Student: An isoleucine on the target's last helix offers a greasy foothold among polar neighbors. The target is a TIGR00725 family protein from the Patescibacteria group, and the binder is a nanobody, each numbered sequentially along its chain.

The target sequence is: MEIDSHKTIVGIIGGHSHNTNQQALSLAEKTGEQLAKLGITIACGGEDGIMEAICKGAKHCNGTTIAITKSNKKGDANRYVDYVIPTSLDLAFMNVLAWSSDAVIAFDGRFGTMCEIGLILDIGRPLVLLGKHELIHTEKIKVHNFVHLEEYSDENIQKAIDFVIQHISKNRS

The starting nanobody is: QLQLVESGGGLVQAGGSMRLSCAASRNIYIYEVGWHRQAPGKQRELVAKINLLDPEYADSVKGRFTISRDNTKNTVYLQMNSLKVEDTAVYYCAALNLLTQREYWGQGTQVTVSS

Modelled complex:
Amino acid sequence: MEIDSHKTIVGIIGGHSHNTNQQALSLAEKTGEQLAKLGITIACGGEDGIMEAICKGAKHCNGTTIAITKSNKKGDANRYVDYVIPTSLDLAFMNVLAWSSDAVIAFDGRFGTMCEIGLILDIGRPLVLLGKHELIHTEKIKVHNFVHLEEYSDENIQKAIDFVIQHISKNRS
Amino acid sequence: QLQLVESGGGLVQAGGSMRLSCAASRNIYIYEVGWHRQAPGKQRELVAKINLLDPEYADSVKGRFTISRDNTKNTVYLQMNSLKVEDTAVYYCAALNLLTQREYWGQGTQVTVSS
């Protein structure tokens, strides 16, 4: 039986538009494009900012986007989402997103992002953290499937994608 | 679907060098590609592999063999230096799709190291 590459889900977490910068938004869009070209499905909270940018990039390259939202209305997701799963769980939606993801790339963000990072690390999913996170000091996080890449750059986006693909493969082997 | 063709094998004297090439029929970015070898009467063993992070080597070849990849040519190389008679084997190229876990194998190339 052949395993379809389109069954791989990478979760994206990151800040809303008022708490992010243009460089992060641009790189999230590029990340979405690259993941889509690889046949990887994107899952996120479906809101604005980083979440919208990643979905926009994925749609440019005919990718699949899923929103796992905290609300009970499908209309709350950004316009680049293909499938909306309205959990009605408020903040507890983070648990559904974390378990649904084979790996996660985290961009900037604040307290909600901090909670999701904690959940992802606790369940042992591969995680890349991009950018400087002023609320999170990662120097003492010593797990094999976590990396913090502080610079927003094309090089670090490529490293993030390489890291998640490799660690997803390790978990499936 | 992915086809792998090995080349570069042959006869070499002990202490010599040889480079094997594994040409793939398509882009190999999402693949872990490696070399395995099988000596007569022995089980096939991993020699070296390269993926998106770091290459890995069998202990018996560390420091003597180097694996590299050129994604623009869809080719993986195995540079074998300081060859020993015990390196004599059929060398196979293998690729693992990192997303689907599907494996692909070449037909192999004979390497013979004479004393």
């Amino acid at each position: 039986m052949e395993i379809d590459s389109h069954k791989t889900i990478v979760g994206i977490i990151g800040g809303h538009s008022h708490n992010t910068n243009q460089q992060a938004l641009s790189l999230a869009e590029k990340t979405g494009e690259q993941l889509a070209k690889l046949g990887i499905t994107i899952a996120c909270g479906g809101e604005d900012g980083i979440m919208e940018a990643i979905c926009k990039g994925a749609k440019h390259c005919n990718g699949t986007t899923i929103a796992i939202t905290k609300s009970n209305k499908k209309g709350d997701a950004n316009r680049y989402v293909d499938y909306v799963i309205p959990t009605s769980l408020d903040l507890a939606f983070m648990n559904v997103l974390a378990w649904s993801s084979d790996a996660v790339i985290a961009f900037d963000g604040r307290f909600g992002t901090m909670c999701e990072i904690g959940l992802i690390l606790d369940i042992g999913r591969p995680l890349v953290l991009l950018g400087k996170h002023e609320l999170i000091h990662t120097e003492k996080i010593k797990v094999h499937n976590f990396v913090h890449l502080e610079e927003y750059s094309d090089e670090n986006i490529q490293k993030a994608i390489d890291f998640v693909i490799q660690h997803i493969s390790k978990n499936r082997s | 679907q992915l086809q792998l063709v090995e080349s570069g094998g042959g006869l070499v004297q002990a202490g010599g060098s040889m480079r094997l090439s594994c040409a793939a029929s398509r882009n190999i970015y999402i693949y872990e590609v490696g070399w395995h070898r099988q000596a007569p009467g022995k089980q096939r063993e991993l020699v070296a592999k390269i993926n998106l992070l770091d290459p890995e080597y069998a202990d018996s070849v560390k420091g003597r063999f180097t694996i590299s990849r050129d994604n623009t040519k869809n080719t993986v190389y195995l540079q074998m230096n300081s060859l020993k008679v015990e390196d004599t084997a059929v060398y196979y190229c293998a690729a693992l799709n990192l997303l689907t876990q599907r494996e692909y194998w070449g037909q192999g190339t004979q390497v013979t190291v004479s004393s």

How do they meet?

Tutor: Every structure and binding change here is a computational prediction, not an observation. That isoleucine, the target's Ile165, lies against the nanobody's Tyr29 in CDR1, Leu52 in CDR2, and Leu98 and Leu99 in CDR3. Around it, the target's Gln158, Asp162, Gln166, Ser169 and Arg172 hydrogen-bond to these loops. Each step mutates the nanobody and is compared with the parent, the best design so far.

Student: Should serine in place of Glu32, with isoleucine in place of Leu99, be avoided?

Tutor: Yes, predicted binding drops sharply. Glu32 in CDR1 only grazes the target's Gln166, while Leu99 rests on the target's Thr8, Ile40 and Ile165. Isoleucine branches closer to the backbone and may fit that patch poorly, but the variant has no reliable placement, and neither mutation can be singled out.

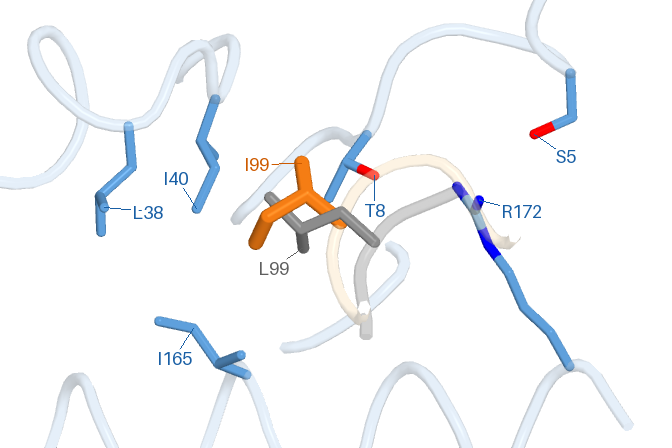
Isoleucine in place of Leu99 near the target's Thr8, Ile40 and Ile165, with the old side chain gray, the new one orange and target residues blue. Dashes in these pictures mark polar contacts in a single prediction; a bond that most other predictions lack is treated as absent in the text.

Student: Does valine in place of Leu52, with proline in place of Leu99, tend to improve or spoil binding?

Tutor: It spoils predicted binding badly, leaving no dependable pose. Leu52 sits against the target's Asp162 and Ile165, and Leu99 hydrogen-bonds through its backbone to the target's Arg172. Valine has less reach and proline constrains the backbone, so either could be responsible.

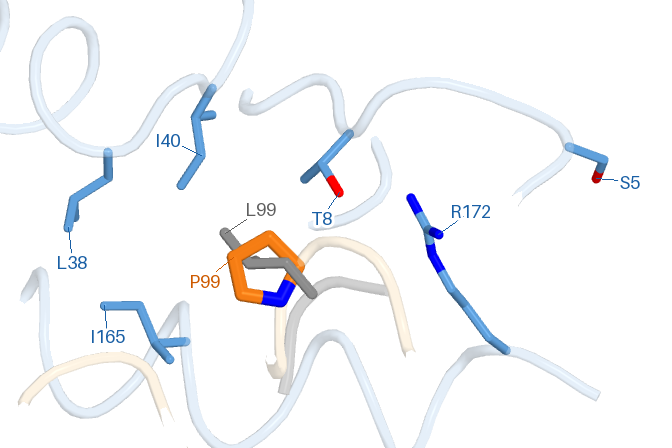
Proline in place of Leu99, near the target's Ile40, Ile165 and Arg172.

Student: Is it true that glutamate in place of Leu53, with phenylalanine in place of Leu96, leaves binding unaffected?

Tutor: No, modelled binding falls steeply. Leu53 in CDR2 leans on the target's Gln166, and Leu96 in CDR3 skims the target's Ser169. A negative charge near the target's Asp162 may be repelled, or the ring may crowd CDR3, but the complex is too uncertain to tell.

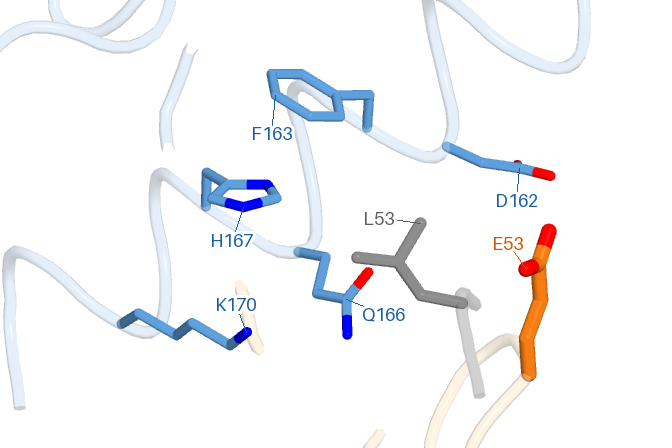
Glutamate in place of Leu53, near the target's Asp162, Phe163 and Gln166.

Student: Does serine in place of Asn51, with tyrosine in place of Leu52, compromise recognition?

Tutor: Yes, predicted recognition is severely compromised, with no trustworthy pose. The target's Gln166 hydrogen-bonds to both Asn51 and the Leu52 backbone in the parent's CDR2. Serine may be too short to keep its bond, and tyrosine too large for the leucine's space.

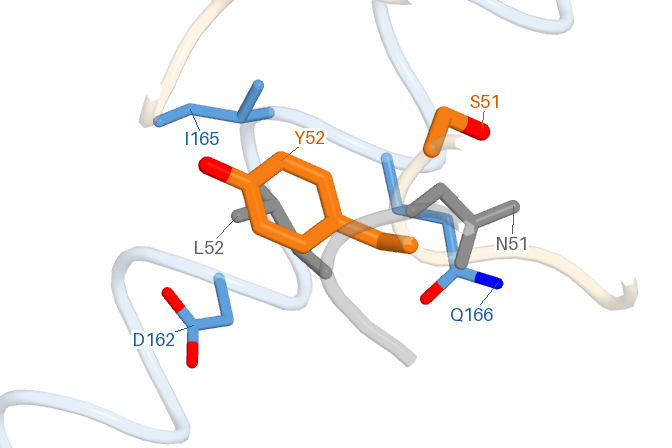
Serine in place of Asn51 and tyrosine in place of Leu52, near the target's Asp162, Ile165 and Gln166.

Student: With only tyrosine in place of Glu32, would binding suffer?

Tutor: Yes, it is expected to suffer greatly, and the nanobody cannot be placed reliably. The glutamate's faint contact with the target's Gln166 does not explain so large a loss.

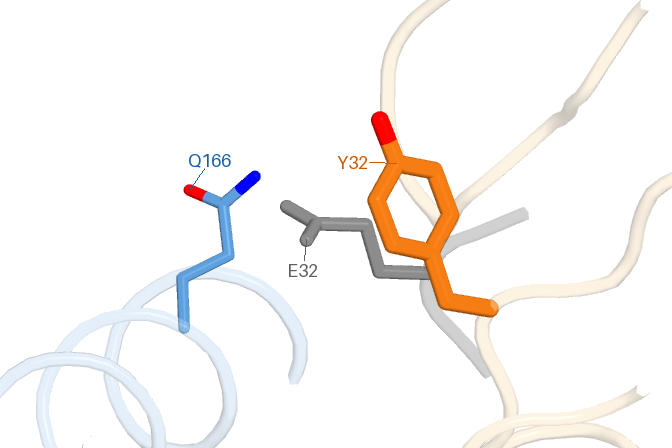
Tyrosine in place of Glu32, near the target's Gln166.

Student: Should threonine in place of Leu52, with valine in place of Leu98, be avoided?

Tutor: Yes, computed binding is far weaker, and no clear pose emerges. Both leucines cover the target's Ile165, and their backbones hydrogen-bond to the target's Gln166 and Ser169, respectively. Shorter side chains may leave the isoleucine poorly covered.

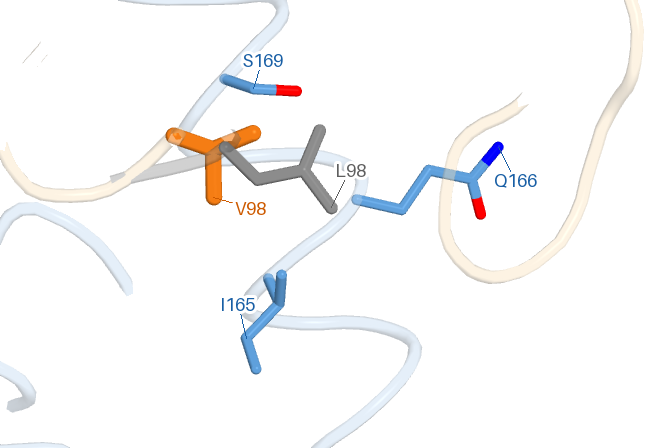
Valine in place of Leu98, near the target's Ile165, Gln166 and Ser169.

Student: Does lysine in place of Leu99 improve or spoil binding?

Tutor: It spoils it severely in the prediction. The leucine's seat on the target's Thr8, Ile40 and Ile165 is largely nonpolar, so burying a charge there is probably costly. Where the lysine would settle is uncertain.

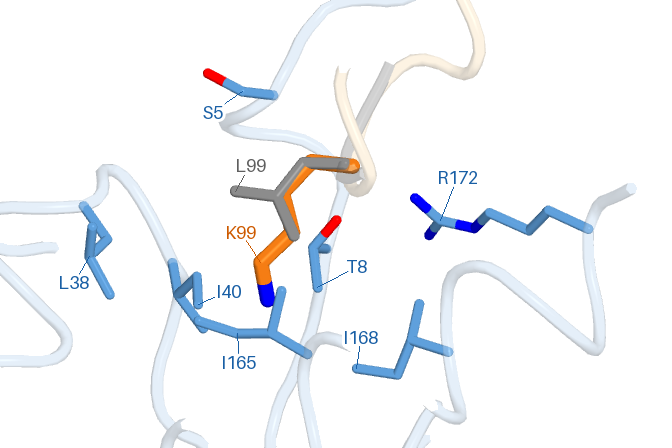
Lysine in place of Leu99, laid onto the parent's pose near the target's Thr8, Ile40 and Ile165.

Student: Is it true that serine in place of Thr100, with arginine in place of Gln101, leaves binding unaffected?

Tutor: No, predicted binding rises, and this becomes the parent. In CDR3, Gln101 hydrogen-bonds to the target's Ser169 and lies against its Arg172. Arginine keeps both contacts, adds a bond to the Ser169 backbone, and presses against the target's Ser169 and Ser173. Its long, positive side chain may suit the helix end, where backbone oxygens are available.

Position 100 trades a light touch on the target's Ser5 for equally light ones on Glu2 and Asp4, and the nanobody's Ile30 now meets the target's Ile165. Arginine is a plausible contributor, but the gain belongs to the pair.

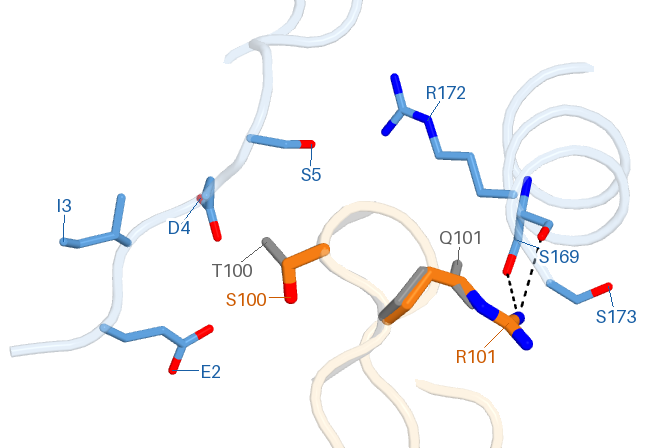
Serine in place of Thr100 and arginine in place of Gln101, near the target's Asp4, Ser169, Arg172 and Ser173.

Student: Does aspartate in place of Glu56 compromise recognition?

Tutor: No, modelled recognition is essentially unaffected, and the parent stays. This CDR2 position keeps its charge, and neither side chain makes lasting contact with the target.

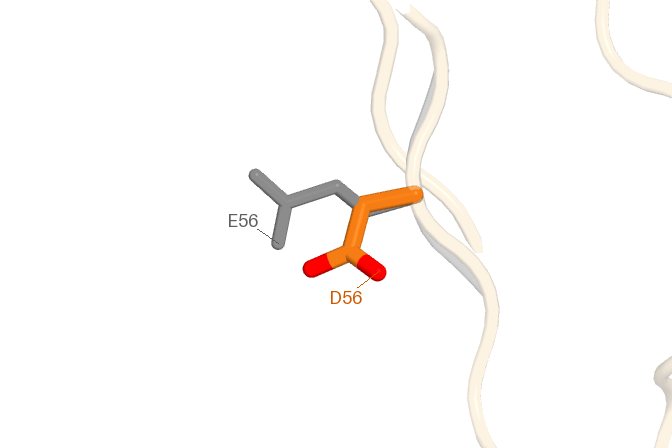
Aspartate in place of Glu56, with no target residue close enough to draw.

Student: With tyrosine in place of Leu99, would binding suffer?

Tutor: Yes, predicted binding suffers heavily. In this parent, Leu99 rests on the target's Ile40 and keeps its backbone bond to the target's Arg172. Tyrosine yields no convincing pose, perhaps because its rigid ring cannot fit while that bond holds.

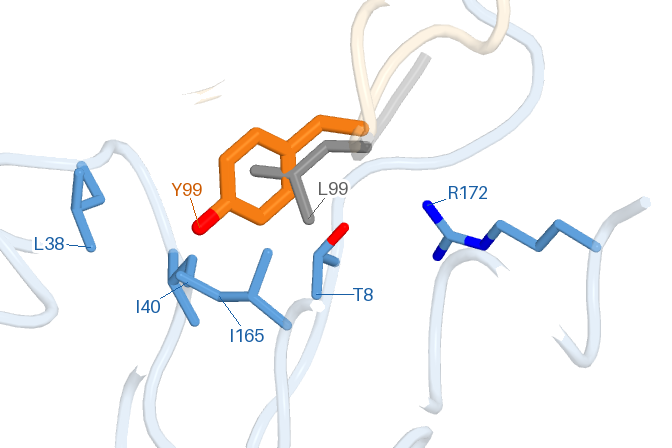
Tyrosine in place of Leu99, laid onto the parent's pose near the target's Ile40 and Arg172.

Student: Should threonine in place of Pro55 be avoided?

Tutor: No, it greatly boosts predicted binding and is carried forward into the parent. Neither residue at this CDR2 position holds a contact with the target. However, nearby Leu53, already on the target's Gln166, now also lies against its Asp162 and Phe163. Removing proline's backbone constraint may let the loop settle closer, giving the leucine an aromatic partner.

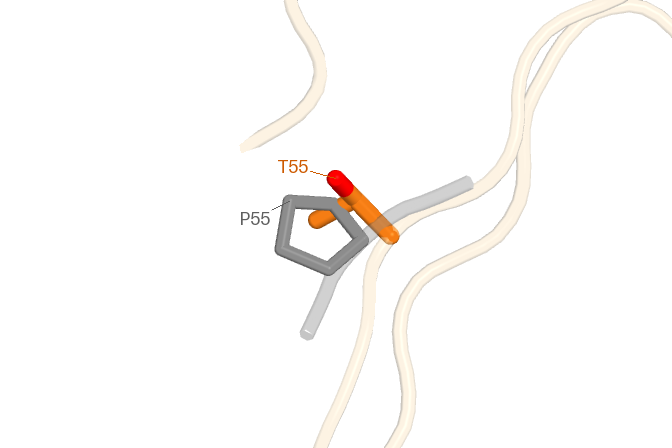
Threonine in place of Pro55, with no target residue close enough to draw.

Student: Does lysine in place of Ser100 tend to improve or spoil binding?

Tutor: It spoils computed binding by a wide margin. Serine brushes the target's Asp4, whereas lysine just brushes its Ser5, with no salt bridge to the acids nearby. The nanobody's Leu99 gains contact with the target's Ile165, but its Ile30 loses that contact. The backbone bonds from Leu52 and Leu98 to the target's Gln166 and Ser169 also disappear, suggesting that a change at the rim shifts the whole interface.

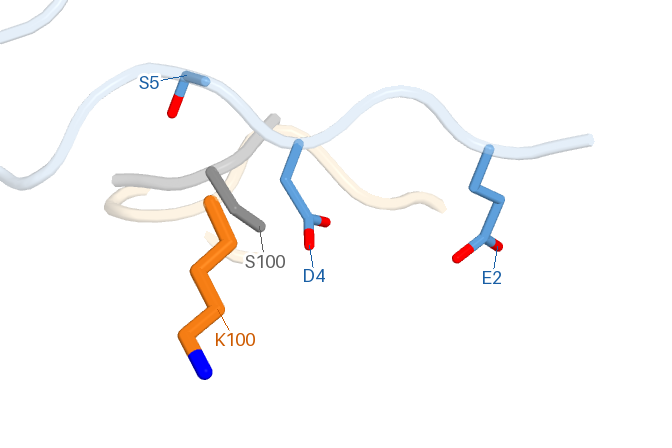
Lysine in place of Ser100, near the target's Glu2, Asp4 and Ser5.

Student: Is it true that tryptophan in place of Tyr29, with threonine in place of Leu98, leaves binding unaffected?

Tutor: No, expected binding plunges, and the pose becomes unreliable. Tyr29 lies against the target's Leu38 and Asp162 and hydrogen-bonds to its Gln158 and Asp162. Tryptophan is bulkier and lacks the hydroxyl, while threonine offers less nonpolar surface to the target's Ile165. Either might account for the loss.

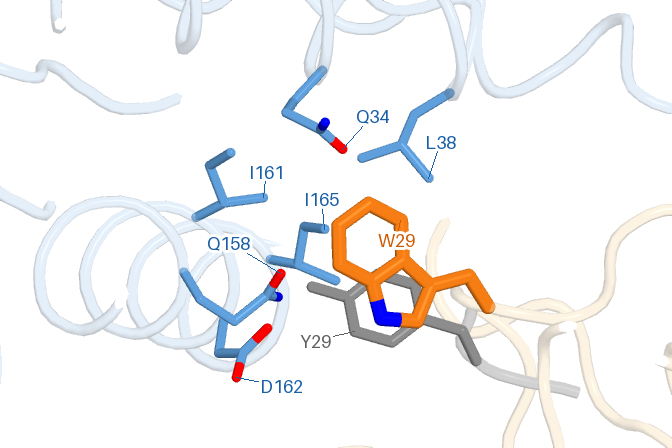
Tryptophan in place of Tyr29, near the target's Leu38, Gln158 and Asp162.

Student: Does valine in place of Leu98, on its own, compromise recognition?

Tutor: Yes, predicted recognition is badly compromised. Leu98 spans the target's Ile165 and Ser169, bonding to the latter through its backbone, whereas valine gives no credible pose. Being hydrophobic is apparently not enough here, and leucine's length and shape seem to matter.

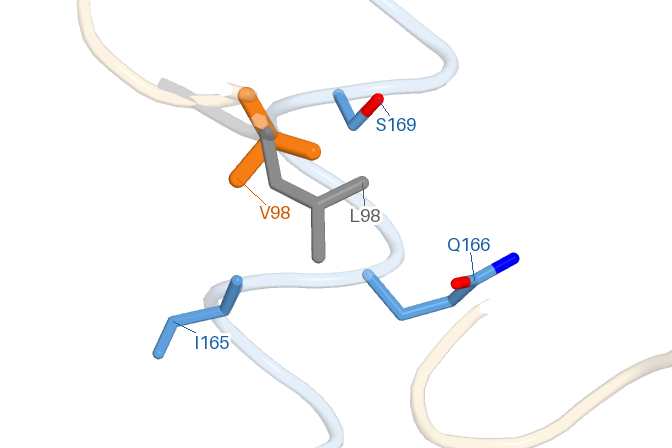
Valine in place of Leu98, beside the target's Ile165 and Ser169.

Student: With asparagine in place of both Leu52 and Ser100, would binding suffer?

Tutor: Yes, modelled binding suffers greatly, and the new contacts are unclear. Asparagine is close to Leu52 in size but would bring a polar amide to the target's Ile165. Ser100 only grazes the target's Asp4, yet the lysine result suggests that position is sensitive too, so the cause stays open.

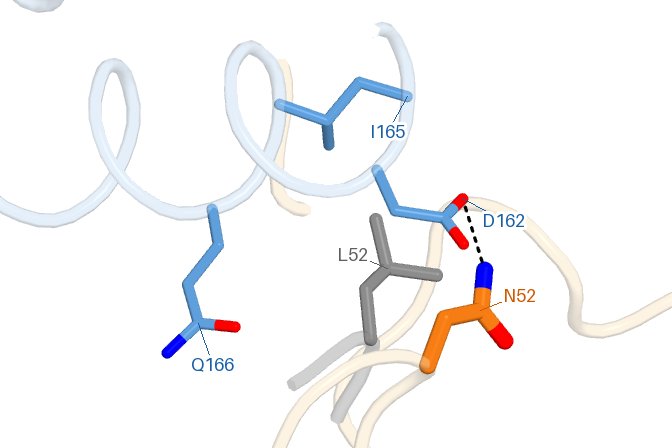
Asparagine in place of Leu52, near the target's Asp162, Ile165 and Gln166.

Student: Should glycine in place of Arg102 be avoided?

Tutor: Yes, predicted binding drops, though less drastically. Arg102 in CDR3 lightly touches the target's Asp4, and glycine makes no lasting contact. The loss may reflect weaker charge attraction or a floppier loop.

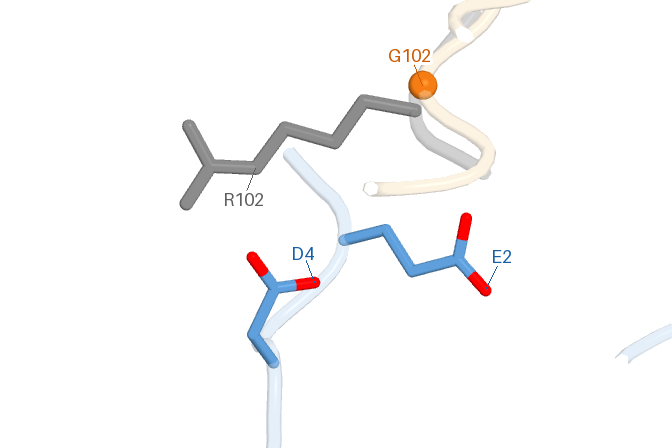
Glycine in place of Arg102, near the target's Glu2 and Asp4.

Student: Does valine in place of Leu52, with phenylalanine in place of Leu99, improve or spoil binding?

Tutor: It spoils predicted binding severely, with no settled pose. Valine may fall short of the target's Ile165, while phenylalanine may be too bulky where leucine meets the target's Ile40. Their effects cannot be separated.

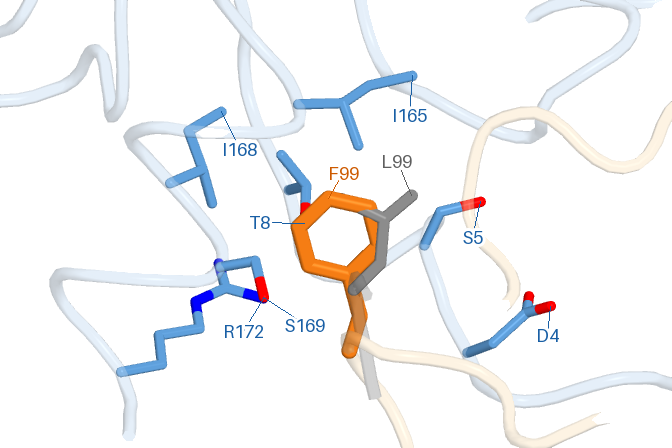
Phenylalanine in place of Leu99, near the target's Thr8, Ile165 and Arg172.

Student: Is it true that glutamate in place of Arg26 leaves binding unaffected?

Tutor: Yes, computed binding is essentially unchanged, so the parent is kept. Neither residue at this CDR1 position engages the target steadily, which probably explains why reversing the charge matters so little.

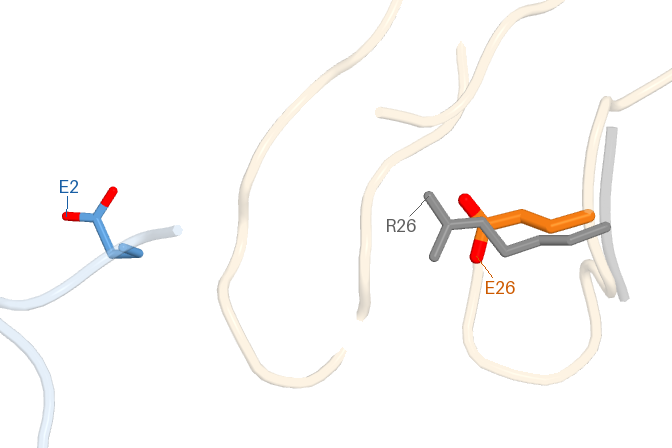
Glutamate in place of Arg26, with the target's Glu2.

Student: Which design comes out best overall?

Tutor: The one with threonine in place of Pro55, serine in place of Thr100 and arginine in place of Gln101. It is predicted to bind far better than the start, with moderate confidence in the modelled interface.

Its sequence is: QLQLVESGGGLVQAGGSMRLSCAASRNIYIYEVGWHRQAPGKQRELVAKINLLDTEYADSVKGRFTISRDNTKNTVYLQMNSLKVEDTAVYYCAALNLLSRREYWGQGTQVTVSS

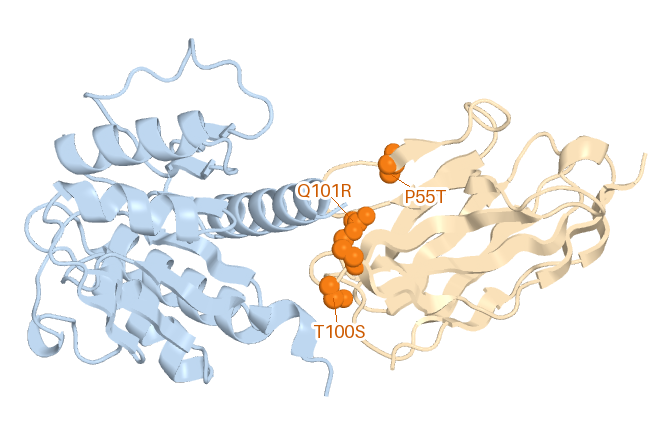
The whole final complex, with the target pale blue, the nanobody pale orange and its changed side chains Thr55, Ser100 and Arg101 as orange spheres.

Student: What does this target want from a binder?

Tutor: The predictions favor closely fitted nonpolar side chains around the target's Ile165, flanked by hydrogen bonds along the helix. The nanobody's Ile30, Leu52 and Leu98 cover that isoleucine, while its Leu99 and Leu53 meet the target's Ile40 and Phe163, respectively. The case for leucine is firmest at 98 and 99, since 52 and 53 change only alongside other positions.

For hydrogen bonds, the favored design has Tyr29 facing the target's Gln158 and Asp162, Asn51 facing its Gln166, and Arg101 facing its Ser169. In support, the predictions favor a small serine at the nanobody's position 100 together with that arginine, threonine over proline at 55, and arginine over glycine at 102. They argue against valine at 98, lysine or tyrosine at 99, and tyrosine at 32 or lysine at 100, even though those two rim positions hardly touch the target.